Biochemist: The target is the small subunit of 3-isopropylmalate/(R)-2-methylmalate dehydratase from Bacillota. Its sequence is MEFKGKVYKYGKNVDTDVIIPARCLTTKVESELAKHCMEDIDSEFASTVEDGDIIMGDTNFGCGSSREQAVIAIRGSKVRLVAAKSFARIFYRNCVNNGICPLEIGDDLYDRINHKDVVSFNITTGKCRNHTTGEDLAFEPMTGRVLELLQDGGIIESVRKEMAEKA

The starting design is an 82-residue minibinder: DKEMEKLVKEFEKFLKEFEKVLGFELSKLRIFGEIETEDAEEIKKEYEEEKDEEKKEELVKEYRDLLKTFKEQFKKIVEVVQ

Co-folded model of the target and the binder:
Amino acid sequence: MEFKGKVYKYGKNVDTDVIIPARCLTTKVESELAKHCMEDIDSEFASTVEDGDIIMGDTNFGCGSSREQAVIAIRGSKVRLVAAKSFARIFYRNCVNNGICPLEIGDDLYDRINHKDVVSFNITTGKCRNHTTGEDLAFEPMTGRVLELLQDGGIIESVRKEMAEKA
Amino acid sequence: DKEMEKLVKEFEKFLKEFEKVLGFELSKLRIFGEIETEDAEEIKKEYEEEKDEEKKEELVKEYRDLLKTFKEQFKKIVEVVQ
């Protein structure tokens, strides 16, 4: 399962208010939330993000209040993978449930990828390539139950597929 | 302490409702329930080991948020199953 796009690189403690400001929470419409995704720390994100681009953070990505709208905003931006050194537990779970891959990365990988580098991640092999620098990097591959849910596009889609197979 | 105990009992009651839906032999739904239960047990264990009252309050909020999210996903799942 491979992801490829431009990396939007951020630092530590990117909380849910940073991902989607509280003033935007008057809607749950995916396309409307996407217009304001990351806008308080990166005014160019919403206008420049392309289908398949990647968000990257340092430690504790998705901290703060639990709000599904943060993950919905990320999904509405057509981002499918968030890579970070660590995630807040509830944000990580919200990602998986909504079919957004929350990939844990190490210090070395974080340090060798720059903002707007074009990068690919294969989460089943643990291979990462920085296409901008030509570097090949590695991370711990994703396996097991979480991978199964992500391959289906989240819990709702997983249930739909399984019901369709048994019908 | 009392609030965490209340949340744990509420989680256990809700898990029984969730398990009724598992009667469709849906393996992905079982995986989801196992993951949610493991997360809840992990938070409870951290709470029991934590001595700092401020951090204990954060763990209570986290448990409450986990339960809320689990209930919201359950409603969506029931709509698909029916």
């Amino acid at each position: 399962m491979e992801f490829k796009g431009k990396v939007y690189k951020y630092g530590k403690n990117v909380d849910t208010d940073v991902i989607i400001p509280a003033r935007c929470l008057t809607t749950k419409v995916e396309s409307e939330l996407a217009k304001h995704c990351m806008e308080d720390i990166d005014s160019e994100f919403a206008s420049t993000v392309e289908d398949g681009d990647i968000i990257m953070g340092d430690t504790n990505f998705g901290c703060g209040s639990s709000r599904e709208q943060a993950v919905i905003a990320i999904r509405g931006s057509k981002v499918r993978l968030v890579a970070a050194k660590s995630f807040a537990r509830i944000f990580y779970r919200n990602c998986v449930n909504n079919g957004i891959c929350p990939l844990e990365i190490g210090d070395d990988l974080y340090d060798r990828i720059n903002h707007k580098d074009v990068v690919s991640f294969n989460i089943t092999t643990g291979k990462c390539r920085n296409h901008t620098t030509g570097e090949d990097l590695a991370f711990e591959p994703m396996t097991g139950r979480v991978l199964e849910l992500l391959q289906d596009g989240g819990i709702i889609e997983s249930v739909r597929k399984e019901m369709a197979e048994k019908a | 302490d009392k609030e965490m105990e209340k949340l744990v009992k509420e989680f256990e009651k809700f898990l029984k409702e969730f398990e009724k839906v598992l009667g469709f032999e849906l393996s992905k739904l079982r995986i989801f329930g196992e993951i949610e239960t493991e997360d809840a047990e992990e938070i409870k264990k951290e709470y029991e080991e934590e001595k700092d009252e401020e951090k204990k309050e954060e763990l209570v909020k986290e448990y409450r948020d986990l339960l809320k999210t689990f209930k919201e996903q359950f409603k969506k799942i029931v709509e698909v199953v029916q």

What site does it cover?

Structural biologist: A mostly helical surface. The target offers charged side chains, including Arg89, Arg93, Arg145 and Glu162, and nonpolar ones, including Ile155, Ile156, Val159 and Met163. The binder meets them with its second and third helices and the loop before the second. All structures and binding outcomes here are computed predictions, not measurements.

Biochemist: Call the best design so far the template. Would tyrosine in place of the binder's Glu38 be worth keeping?

Structural biologist: No, predicted binding declines. Glu38, on the second helix, forms a salt bridge with the target's Arg145. Tyrosine finds no steady partner, and the binder's Ile35 also loses its contact with that arginine. The negative charge seems useful here.

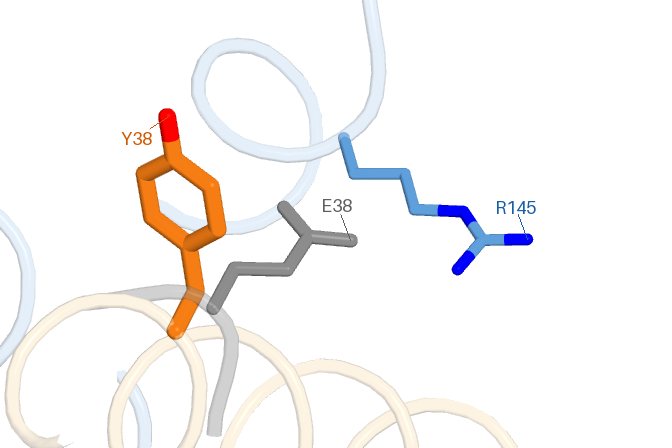
Tyrosine (orange) in place of the binder's Glu38 (gray), with the target's Arg145 (blue). Each close-up shows one of several predicted models, with close polar atoms joined by dashes; the text follows the consensus of the predictions, so the two can differ.

Biochemist: How does leucine in place of Asp65 rank against the template?

Structural biologist: They look equivalent in the prediction. This third-helix aspartate rests against the target's Ser66. Leucine keeps that contact and reaches the target's Ile90 too, without evident benefit, so aspartate stays.

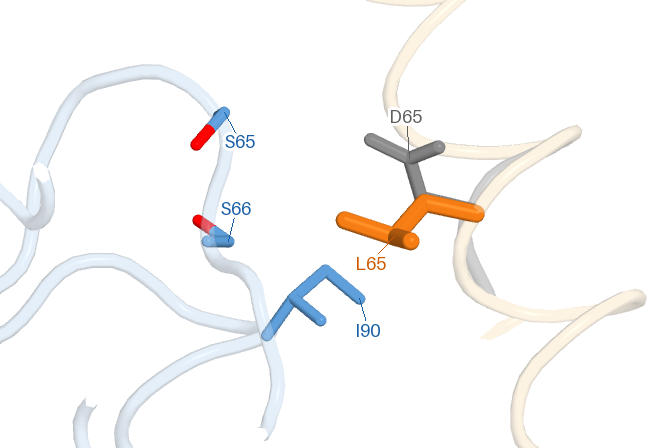
Leucine in place of Asp65, with the target's Ser65, Ser66 and Ile90.

Biochemist: Suppose we put glycine in place of Val81. What happens?

Structural biologist: Binding is expected to weaken. Val81, near the end of the third helix, leans on the target's Met163, which glycine hardly reaches. Losing that nonpolar contact may be the cost, though glycine also tends to loosen helices.

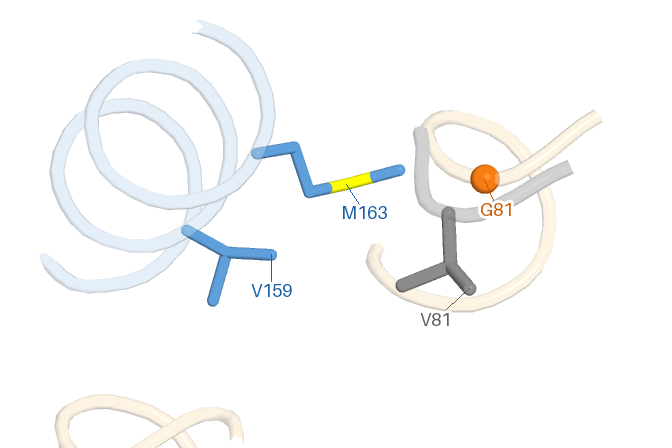
Glycine in place of Val81, with the target's Val159 and Met163.

Biochemist: With aspartate in place of Glu62, is binding tighter or looser?

Structural biologist: Neither; it is modelled as about the same. From the third helix, Glu62 lies against the target's Arg89 and Ile90 and forms a salt bridge with the arginine. The shorter aspartate keeps only the bridge, while the binder's Asp65 picks up Ile90, perhaps compensating. The template is unchanged.

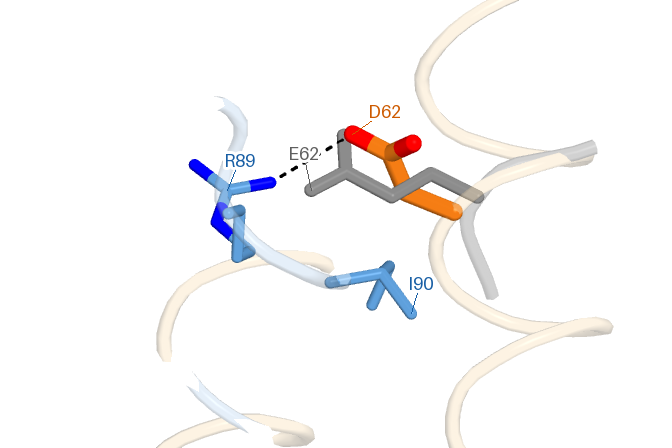
Aspartate in place of Glu62, with the target's Arg89 and Ile90.

Biochemist: Would three edits together be worth adopting: tyrosine in place of Glu25, leucine in place of Lys28 and tyrosine in place of Glu62?

Structural biologist: No, predicted binding falls sharply. In the template, the loop residue Glu25 makes a backbone hydrogen bond to the target's Lys166, while Lys28 and Glu62 pair with the target's Asp152 and Arg89. This design cannot be placed reliably, so its contacts are unknown. Removing two salt bridges could explain the fall, but no single edit can be blamed.

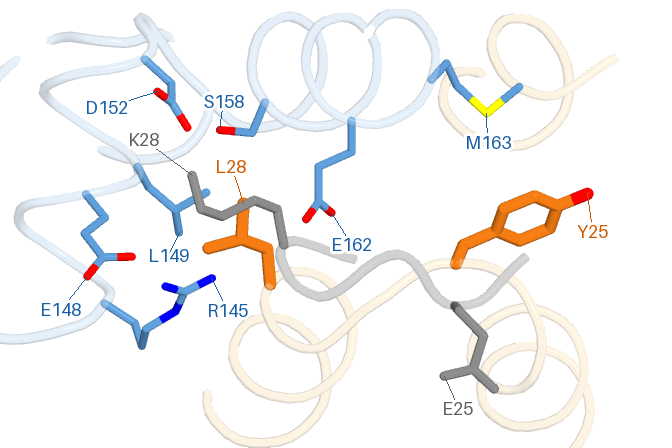
Leucine in place of Lys28 and tyrosine in place of Glu25, with target residues including Asp152, Ser158 and Glu162.

Biochemist: Which binds more strongly, the template or a design with leucine in place of Ile77?

Structural biologist: The new design, by a large predicted margin. Ile77, on the third helix, touches the target's Ile155, whereas leucine reaches Ile155, Ile156 and Val159. Branching farther from the backbone apparently fits this hydrophobic patch better. The binder's Leu29 also gains Val159, and its Lys28 adds a salt bridge to the target's Glu148 and contact with Glu162, although its Lys76 lets go of Ile156. This becomes the template.

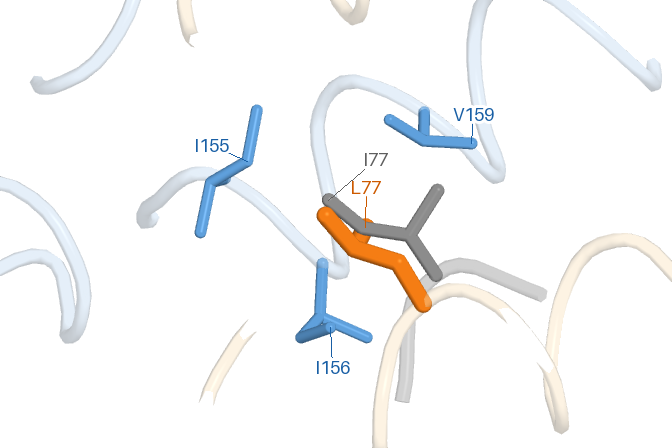
Leucine in place of Ile77, with the target's Ile155, Ile156 and Val159.

Biochemist: Suppose we introduce leucine in place of Ile35.

Structural biologist: Binding is predicted to improve. Both side chains lie against the target's Arg93 and Arg145 from the second helix, so the local contacts don't explain it. Elsewhere, the binder's Leu26, Ile31 and Phe32 pick up the target's Lys166, Leu149 and Asn97, respectively, while its Glu62 loses packing against Arg89. The binder may settle a little differently. The edit is carried forward.

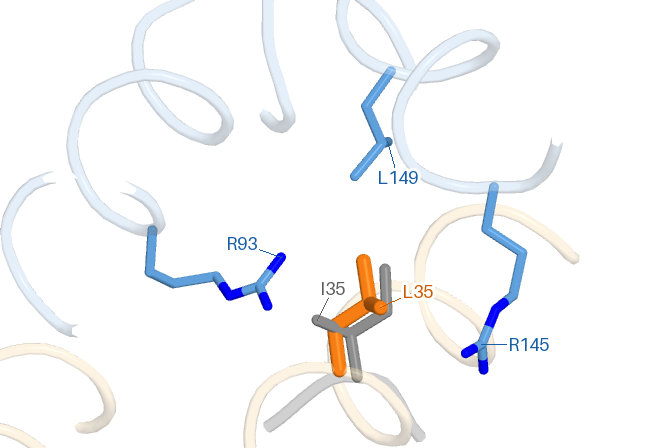
Leucine in place of Ile35, with the target's Arg93, Arg145 and Leu149.

Biochemist: Take alanine in place of Phe14, leucine in place of Gly33 and leucine in place of Thr69. Tighter or looser?

Structural biologist: Tighter than the template, the prediction says. Thr69, on the third helix, only grazes the target's Asn94, whereas leucine sits against its Ser66. The binder's Gln73 trades a hydrogen bond to the target's Glu68 for contact with Ile155. Positions 14 and 33 have no steady target contact before or after, though replacing glycine could stabilize the second helix. The credit can't be divided, and all three edits join the template.

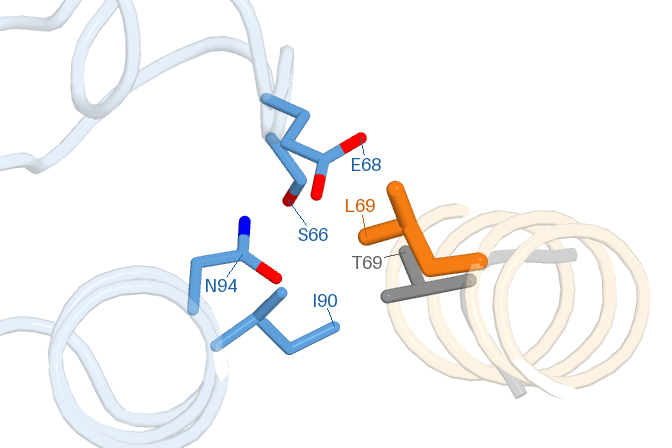
Leucine in place of Thr69, with the target's Ser66, Glu68, Ile90 and Asn94.

Biochemist: Is asparagine in place of Asp65 worth keeping?

Structural biologist: Not especially; computed binding barely changes. Asp65 now hydrogen-bonds to the target's Ser66, while asparagine merely brushes that serine and Ile90. The bond appears dispensable, but the template stands.

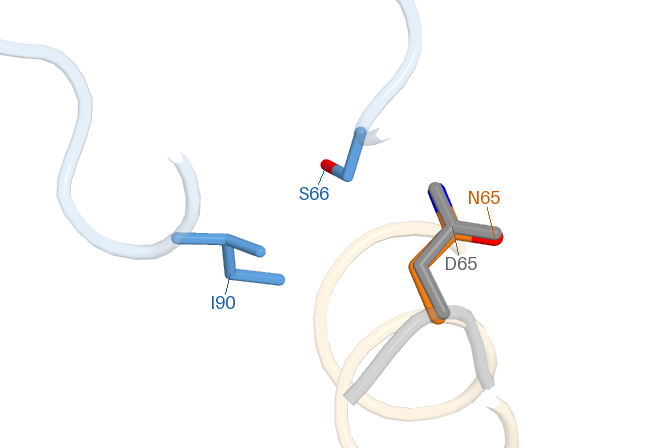
Asparagine in place of Asp65, with the target's Ser66 and Ile90.

Biochemist: Rank lysine in place of Ser27 against the template.

Structural biologist: They are predicted to be level. At the start of the second helix, Ser27 holds the target's Glu162 through backbone and side-chain hydrogen bonds. Lysine keeps the backbone bond and exchanges the other for a salt bridge to the target's Glu148, while the binder's Val81 regains Met163. It looks like an even trade, and serine stays.

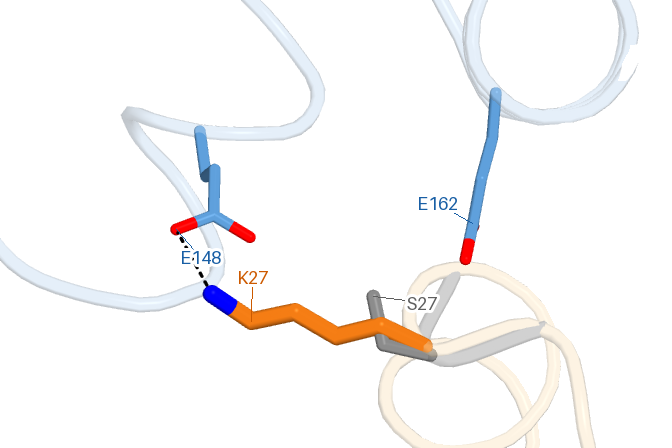
Lysine in place of Ser27, with the target's Glu148 and Glu162.

Biochemist: What would happen with aspartate in place of Glu46?

Structural biologist: Little change is expected. Either acid forms a salt bridge from the second helix to the target's Arg89, suggesting that charge matters more than reach. The binder's Leu35 also regains the target's Arg145, but the edit isn't kept.

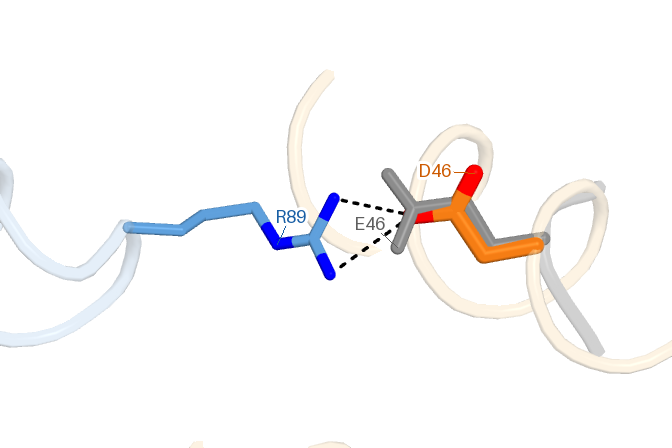
Aspartate in place of Glu46, with the target's Arg89.

Biochemist: Does histidine in place of Leu77 tighten or loosen binding?

Structural biologist: It loosens predicted binding. Histidine touches the same target residues, Ile155, Ile156 and Val159, but its polar ring probably suits them less well. Around it, the binder's Lys28, Leu29 and Gln73 lose packing against the target's Glu162, Val159 and Ile155, respectively, though its Lys76 recovers Ile156.

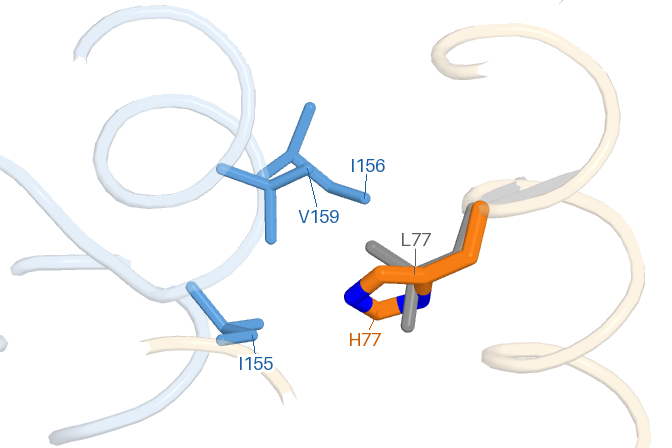
Histidine in place of Leu77, with the target's Ile155, Ile156 and Val159.

Biochemist: Would threonine in place of Asp65 be worth adopting?

Structural biologist: Not particularly; modelled binding hardly moves. Threonine gives up the hydrogen bond and packing with the target's Ser66 and rests on its Ile90 instead. Neither partner seems decisive for this position, and aspartate remains.

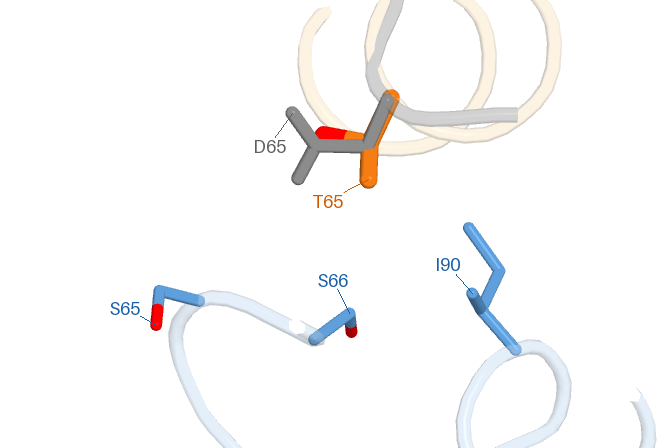
Threonine in place of Asp65, with the target's Ser65, Ser66 and Ile90.

Biochemist: Which is stronger, the template or a design with tryptophan in place of Lys28, glutamate in place of Leu35 and tyrosine in place of Leu59?

Structural biologist: The template is predicted to bind more strongly. Tryptophan spreads over more of the target, including Arg145, Leu149 and Ile155, but forfeits the salt bridge to Asp152. Glutamate adds a bridge to the target's Arg93, and position 59 only skims its Arg89 either way. The binder's Asp65 and Leu69 gain contacts, while its Leu29, Ile31 and Glu36 lose some. The losses may outweigh the gains, but the edits can't be judged separately.

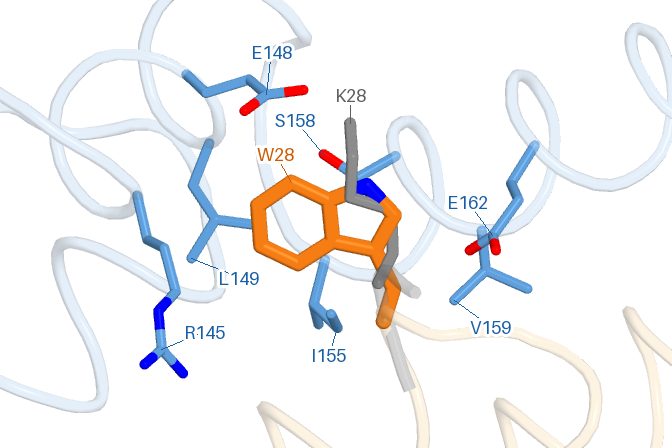
Tryptophan in place of Lys28, with target residues including Arg145, Leu149, Ile155 and Glu162.

Biochemist: Suppose we combine phenylalanine in place of Glu42, histidine in place of Glu62 and histidine in place of Leu77.

Structural biologist: Binding is expected to weaken greatly. Both glutamates lose their salt bridges to the target's Arg89, although phenylalanine still lies against it, and His62 scarcely reaches the target's Ile90. The binder's Glu46 loses its bridge to Arg89 too, while its Asp39 gains one. His77 keeps leucine's three partners. Since that edit alone costs less, stripping acids from around Arg89 probably adds to the damage.

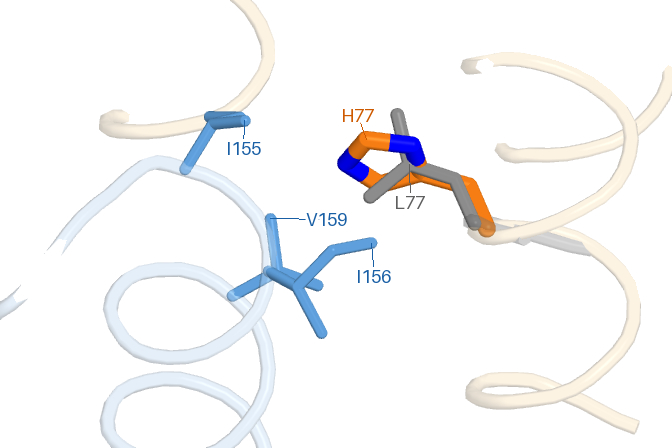
Histidine in place of Leu77, one of three edits, with the target's Ile155, Ile156 and Val159.

Biochemist: With tryptophan in place of Glu46, does the binder hold more tightly or more loosely?

Structural biologist: More loosely, as computed. The salt bridge to the target's Arg89 disappears and the ring makes only glancing contact, though the binder's Leu35 regains Arg145. Since aspartate is tolerated here, the missing charge is a likely cause.

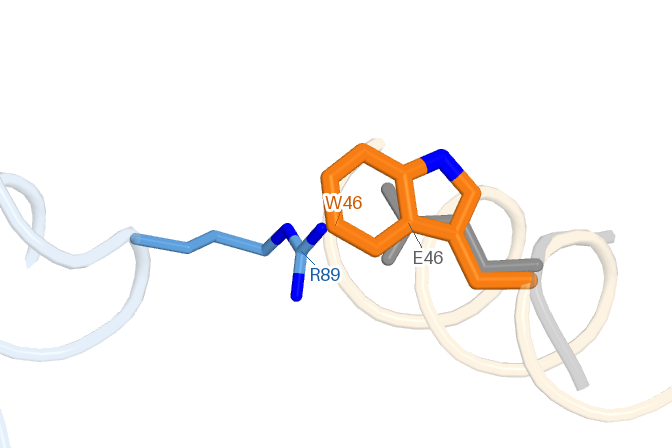
Tryptophan in place of Glu46, with the target's Arg89.

Biochemist: Which design is best overall?

Structural biologist: The one with alanine in place of Phe14 and leucine in place of Gly33, Ile35, Thr69 and Ile77. It is predicted to bind far better than the start, with a confidently modelled interface. Its sequence is DKEMEKLVKEFEKALKEFEKVLGFELSKLRIFLELETEDAEEIKKEYEEEKDEEKKEELVKEYRDLLKLFKEQFKKLVEVVQ

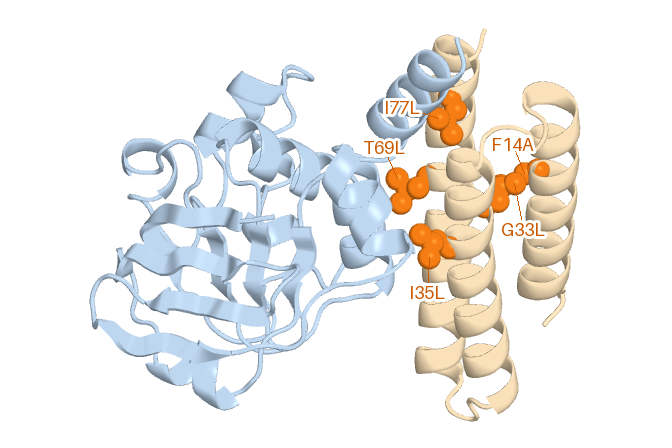
The final complex, with the target pale blue, the binder pale orange and side chains that differ from the start as orange spheres.

Biochemist: So what does this target want from a binder?

Structural biologist: The predictions favor a well-fitted hydrophobic contact supported by complementary charges. At binder position 77, facing the target's Ile155, Ile156 and Val159, leucine beats both isoleucine and histidine. Leucine is also preferred to isoleucine at 35, beside the target's Arg93. The edits at 14, 33 and 69 are supported only as a group.

They also favor acids facing the target's arginines: glutamate at 38 for Arg145, and either acid at 46 and 62 for Arg89. Keeping the binder's Glu42 and Lys28 looks prudent, though that evidence comes from combined edits. Position 65 tolerates varied side chains, and 27 accepts serine or lysine. The things to avoid, by these predictions, are aromatic rings in place of the bridging acids, a polar ring at 77 and glycine at 81.